# Fitting a minibinder between the strands of a TLDc domain

This site on a TLDc domain-containing protein from Clupeocephala poses two chemical problems at once. Its strands offer backbone groups that need hydrogen-bond partners, while the aromatic and aliphatic side chains around them need shelter from water. The starting 65-residue minibinder lays one strand between two target segments and surrounds it with three helices and their loops.

Target sequence: HFETRGPLLAIIKSIFGAFSTHPFRVSEHCYGTGETFLYSFCPEIKVFRWTGENSYFVKGNIDSLQMGGGGGQLGLWLDAELYRGTTTKCATFNNQPLSSQQDFNIHSLEVWTFE

Starting binder: QISPKRLRELLELFRSGEKDNAQEFAEAIAELKGYKGKPKKVTDSLKELLETESKSGAWFLFVTN

In silico complex, binder last:
Amino acid sequence: HFETRGPLLAIIKSIFGAFSTHPFRVSEHCYGTGETFLYSFCPEIKVFRWTGENSYFVKGNIDSLQMGGGGGQLGLWLDAELYRGTTTKCATFNNQPLSSQQDFNIHSLEVWTFE
Amino acid sequence: QISPKRLRELLELFRSGEKDNAQEFAEAIAELKGYKGKPKKVTDSLKELLETESKSGAWFLFVTN
């Protein structure tokens, strides 16, 4: 056990995100397709694809965005007002937390589209 | 579908970069998915994203904490 890794891990930026075949938008219901995935680059690069267990891919709210769900657990949740988020394992993607800390502040965010 | 070879190439492209370069990652995803257009950054504001009525196809979200 090497407890000395703690300070080093706190310095390493977490880089993560998601791909969706549908625009991120406010909606009353979940939307998206099984081509949706979550990804994380730190500490190791991983891609979390659809498990087939549910279809809770994306849900946009007035003040937040969520991806992946089941049993009250969200794979990725982003708060648009406080620029914070949470990430936990969810049934949709069987993902690990995407960030080194399950509760995180958003330092930067970029949204890209394909035309 | 993302093939194992192309997935590895995508991961190595990102791992080799020291800067937050979402464009190269988005371009790799576009190639794997067969999108012909160059990926375009839409916003860096989550609030603007949720208020935008975009009709564009696929979307890529890149977050750093």

All structures and outcomes here are computed, and no affinity is measured. Each round mutates the parent, meaning the best binder so far.

## Helix 1 and the aromatic patch

Round 1. Once F14L is in the sequence, predicted affinity is about unchanged. In helix 1, Phe14 rests against target Ile15 and Phe41, whereas the smaller leucine finds no steady partner. Binder Leu7 and Leu61 gain contacts, which may compensate. The parent stays.

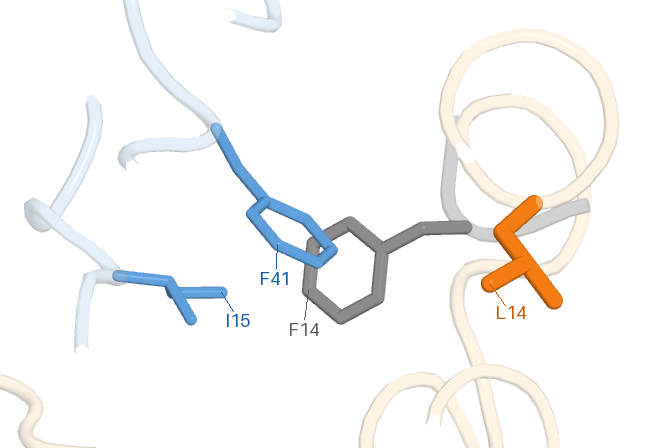
F14L beside target Ile15 and Phe41, with the old side chain gray, the new one orange and target residues blue. These views use one predicted model apiece and draw its polar contacts as dashes; some don't hold up in repeat predictions, and the text doesn't count them.

Round 2. Against the target, the Y35Q, P39F, F60N variant is predicted to perform worse than the parent, and is dropped. Loop residues Tyr35 and Pro39 and strand residue Phe60 all cover target Phe114 in the parent. Two polar amides may suit this aromatic patch poorly, but the variant has no reliable pose to show it.

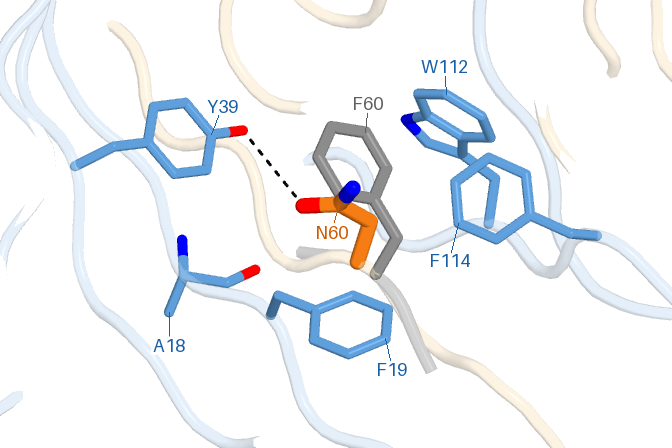
F60N with target Ala18, Phe19, Tyr39, Trp112 and Phe114.

Round 3. With the parent as the baseline, A30I, L46Q and F60V together lower predicted affinity and are discarded. Ala30 in helix 2 and Phe60 originally meet target Phe114, while Leu46 in helix 3 nestles among target Leu65, Leu78, Ala80 and Leu109. Glutamine seems ill suited to that greasy pocket, though the pose is uncertain and no mutation can be singled out.

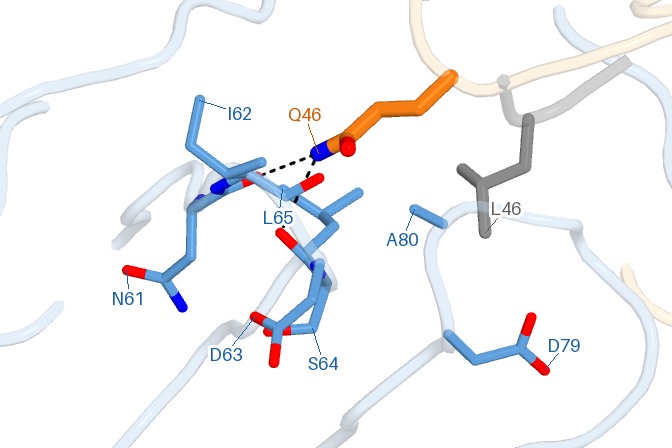
L46Q near target Asn61, Ser64, Leu65 and Ala80.

## Around helix 3 and target Phe24

Round 4. S45W is predicted to be roughly neutral for binding, and is not kept. The loop serine only grazes target Tyr83 and Leu109, and tryptophan only grazes target Leu82. Nearby contacts come and go, but the large ring apparently finds little to bury itself against.

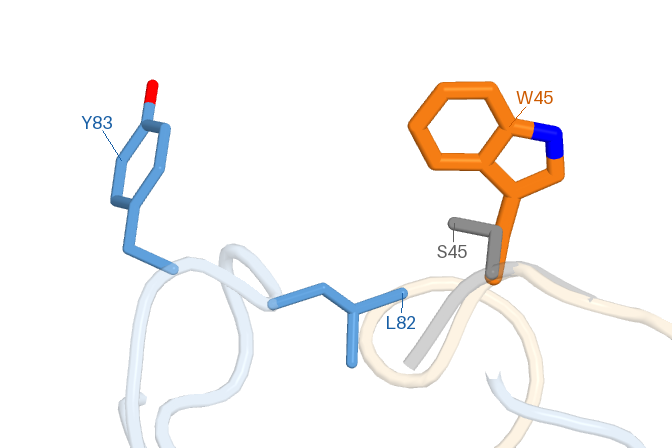
S45W beside target Leu82 and Tyr83.

Round 5. Predicted binding after W59H is stronger, making this the new parent. At the start of the binder strand, tryptophan lies against target His22, Pro23, Phe24, Val111 and Thr113. Histidine touches fewer of these, but keeps the backbone pairing with target Ser20 and adds a hydrogen bond to the backbone of target Phe24. A compact polar ring may fit this loop better.

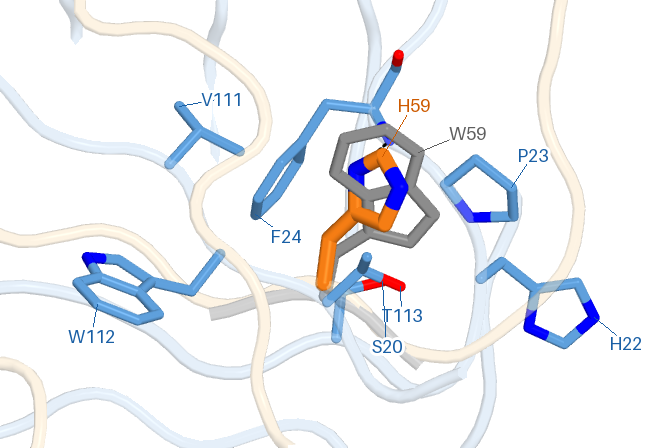
W59H among target Ser20, His22, Pro23, Phe24, Val111 and Thr113.

Round 6. Once A30I and L50V are in the sequence, predicted affinity is far lower, and both are dropped. In the parent, Ala30 meets target Phe114, and Leu50 in helix 3 meets target Asp63 and Ser64. Both replacements are beta-branched, which helices tend to disfavor, and isoleucine could crowd target Phe114. Without a dependable pose, these remain guesses.

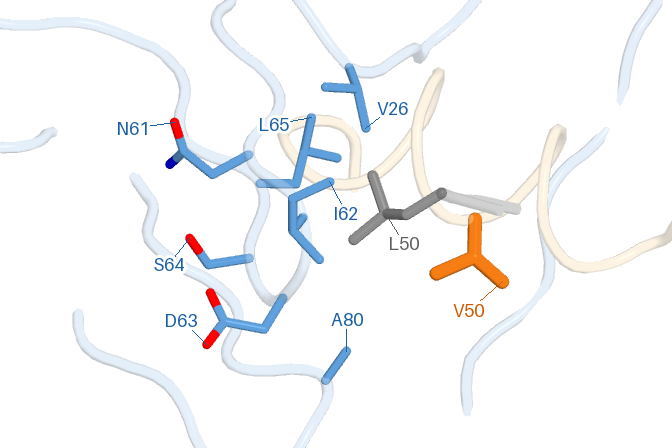
L50V, overlaid on the earlier design's pose, near target Val26, Asp63, Ser64 and Leu65.

## Along the strand and its flanks

Round 7. Against the target, the R15Y, K33W, N65L variant is predicted to be on par with the parent, which stays. In helix 1, Tyr15 trades target Ile45 for Phe2, Leu9 and a hydrogen bond to the Phe41 backbone. In helix 2, Trp33 trades target Phe19 for Phe37. Terminal Leu65 gives up a hydrogen bond to target Ser99 and adds packing against target Ser14 and Phe16. The exchanges may cancel.

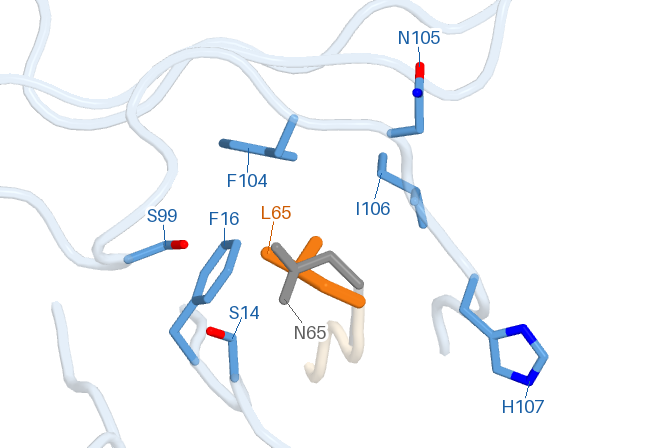
N65L among target Ser14, Phe16, Ser99 and Phe104.

Round 8. With the parent as the baseline, L61I leaves predicted affinity about level and is set aside. This mid-strand residue keeps its backbone hydrogen bonds to target Ala18 and Tyr39, while its side chain exchanges target Leu78 for Ala18 and Leu109. Either isomer seems to fill the space adequately.

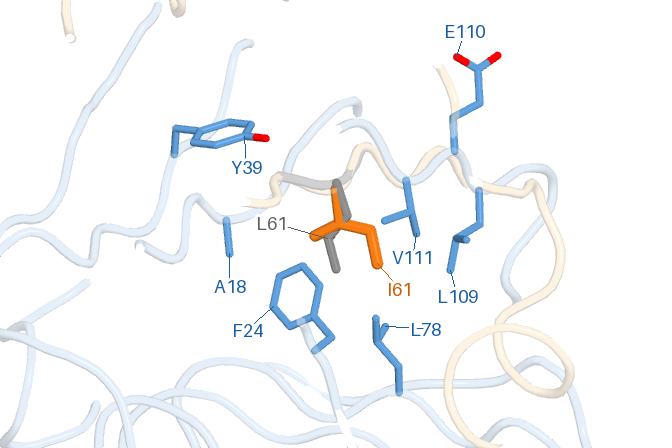
L61I among target Ala18, Phe24, Tyr39, Leu78, Leu109 and Val111.

Round 9. The combination K55D, H59K, V63W is predicted to be unfavorable for binding, and is dropped. Loop residue 55 loses a glancing contact with target Pro23, and Lys59 lacks histidine's hydrogen bond to target Phe24. In the strand, Trp63 keeps target Phe16 but swaps Leu78 and Ile106 for Phe104 and Leu109. The missing bond or the added bulk could be responsible.

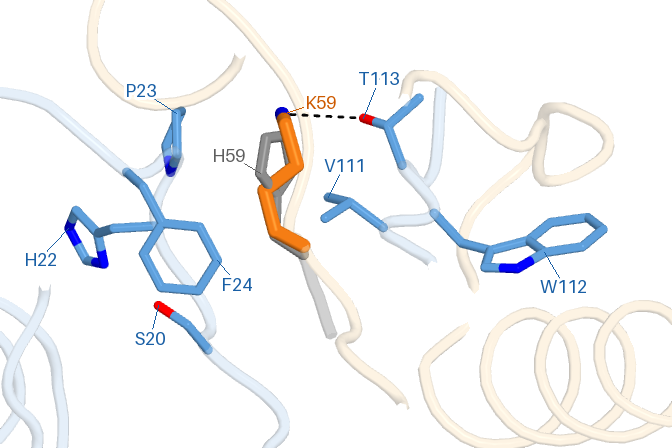
H59K near target Ser20, Pro23, Phe24 and Thr113.

Round 10. Predicted binding after Q23N, L50D and H59Y is weaker, so the parent stays. In helix 2, the shorter Asn23 loses target Trp112. Asp50 leaves target Asp63 and Ser64, possibly through charge repulsion. Tyr59 spreads along target Ser20 to Phe24 without histidine's hydrogen bond. The binder also shifts as a whole, which further blurs the cause.

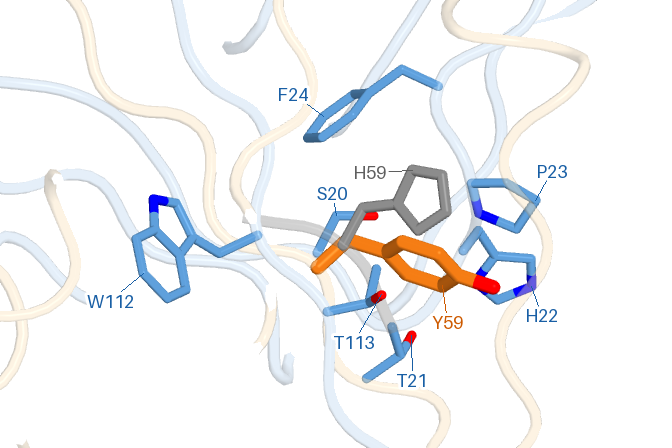
H59Y along target Ser20, Thr21, His22, Pro23 and Phe24.

## The acidic rim and the packed center

Round 11. Once K47R is in the sequence, predicted affinity is essentially unchanged. The helix 3 lysine brushes target Ala80, Glu81 and Tyr83, whereas arginine forms a salt bridge with target Asp63 and a hydrogen bond to the backbone of target Ala80. Competition from water may limit what these bonds are worth. The parent stays.

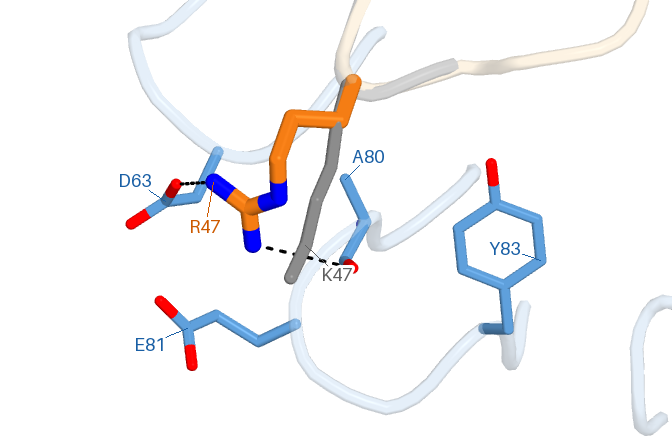
K47R near target Asp63, Ala80, Glu81 and Tyr83.

Round 12. Against the target, the Y35F, K47R, V63I variant is predicted to outperform the parent, and replaces it. Phe35 covers target Phe19 and Phe114 just as tyrosine does, and Arg47 now pairs with target Glu81. Ile63 keeps target Phe16 and Leu78 and reaches Leu109 instead of Ile106. Since K47R alone is neutral, the gain probably needs at least one of the others, perhaps through snugger nonpolar packing.

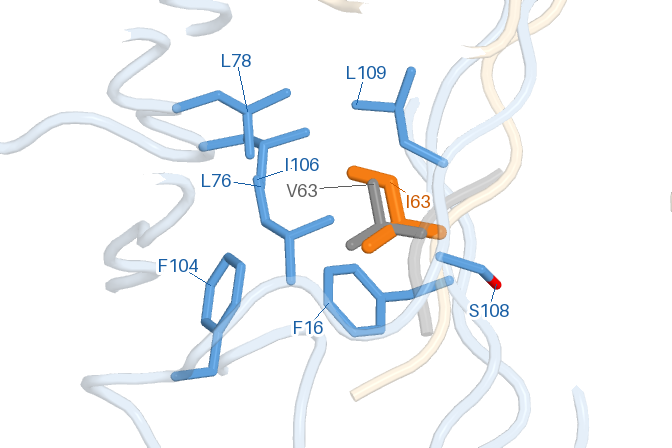
V63I among target Phe16, Leu78, Ile106 and Leu109.

Round 13. With the parent as the baseline, L11E and F60L together raise predicted affinity and are carried forward. In helix 1, Leu11 hardly reaches target Phe41, while glutamate lies against target Phe41 and Glu44 and hydrogen-bonds to the backbone of target Ile45. Leu60 keeps its backbone pairing with target Trp112, but its side chain trades that ring for Phe19, still touching Tyr39 and Phe114. Either change could supply the gain.

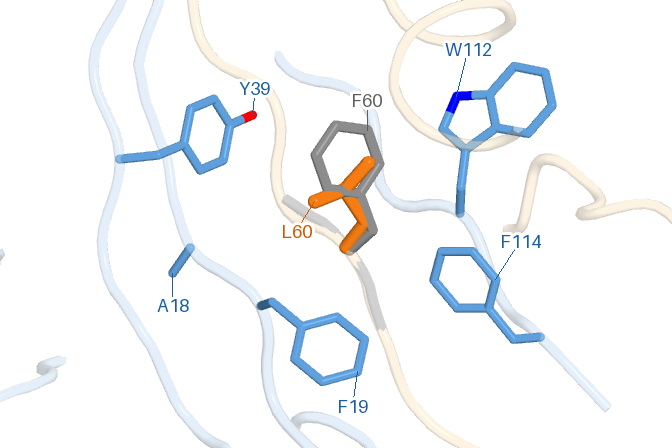
F60L among target Phe19, Tyr39, Trp112 and Phe114.

Round 14. The pair L49V, T64V is predicted to be about neutral for binding, and is not kept. In helix 3, Val49 touches the same target Phe24 and Val111 as leucine. At the strand's end, Val64 loses threonine's side-chain hydrogen bonding to target Ser108, but meets target Lys13 and keeps its backbone pairing with target His107 and Ser108. The hydroxyl looks dispensable.

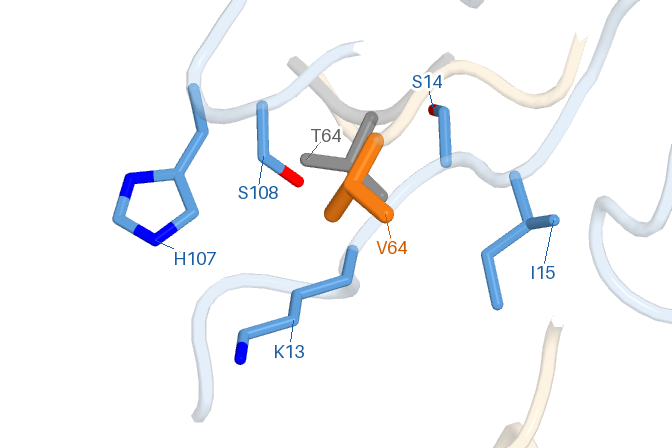
T64V near target Lys13, His107 and Ser108.

## The connecting loops

Round 15. Predicted binding after T43A is weaker, so threonine stays. Both residues touch target Val111 and pair with its backbone, so the direct contacts do not explain the loss. Binder Val42 loses target Trp112, and binder Lys55 loses target Pro23 and Phe24, suggesting that threonine may help hold the local structure.

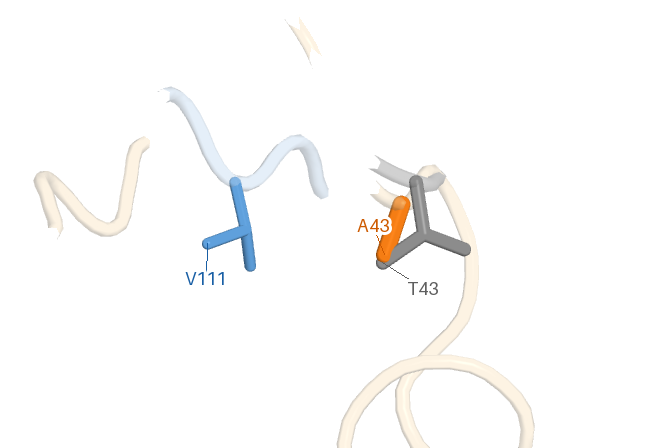
T43A beside target Val111.

Round 16. Once I2L, S54T and A58G are in the sequence, predicted affinity is lower, and the set is dropped. Residue 2, near the binder's N terminus, has no steady contact either way, and Thr54 gains target Pro23. Gly58 keeps its backbone hydrogen bonds but loses alanine's packing against target Phe19 and Thr21. The missing methyl and added flexibility just before the strand are plausible causes.

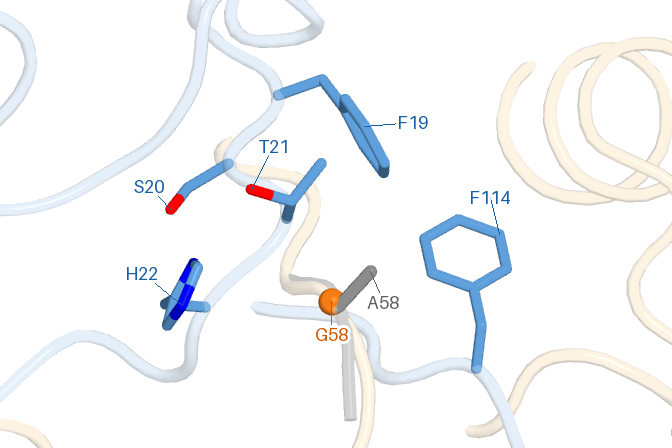
A58G near target Phe19, Thr21 and Phe114.

Round 17. Against the target, the I2L, Q23K, K41P variant is predicted to perform better than the parent, and all three are kept. Leu2 again has no steady partner, and Lys23 lies on target Trp112 as glutamine does. Pro41 keeps target Trp112 but gives up Glu110, while binder Leu10, Glu11 and Phe14 gain target Ile45. Proline may stiffen the loop and lysine may favor the aromatic face, but neither is tested alone.

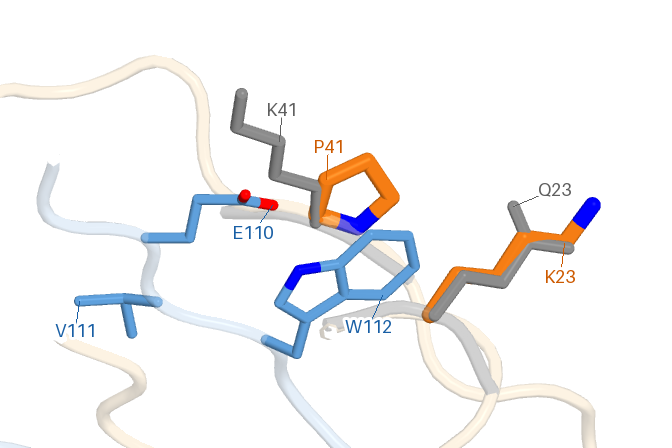
K41P and Q23K near target Glu110, Val111 and Trp112.

## What this target wants

The round 17 design is the best overall, with a confidently modelled interface and predicted binding far better than the start's.

Final binder: QLSPKRLRELEELFRSGEKDNAKEFAEAIAELKGFKGKPKPVTDSLRELLETESKSGAHLLFITN

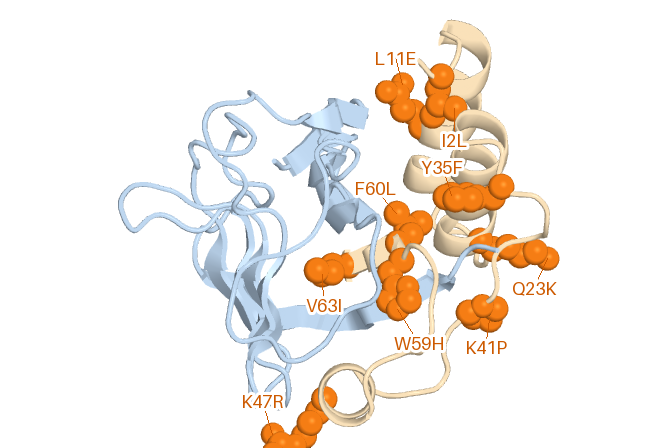
The final complex, with the target pale blue, the binder pale orange and side chains that differ from the start as orange spheres.

The predictions favor a binder strand at 59 to 64 that pairs its backbone with target segments on both sides, supported by pairing from binder 40 and 42. They favor medium aliphatic side chains within it: leucine at 60, leucine or isoleucine at 61, and isoleucine at 63. Histidine is preferred at 59, although its hydrogen bond to target Phe24 is not seen in the final model.

Around the strand, the favored design covers target Phe19 and Phe114 with Ile29, Phe35 and Ala58, and target Trp112 with Lys23 and Pro41. It buries Leu46 against target Leu65 and Leu78 and retains Ala30, Thr43 and Leu50. At the edges, binder Glu11 and Arg47 supply polar contacts, though a new salt bridge alone brings no predicted gain.

The clearest mutation to avoid is T43A, which lowers predicted affinity by itself. Seen only in losing combinations, and so less certain, are polar residues at 46 or 60, valine at 60, isoleucine at 30, valine or aspartate at 50, glycine at 58, lysine or tyrosine at 59, and tryptophan at 63.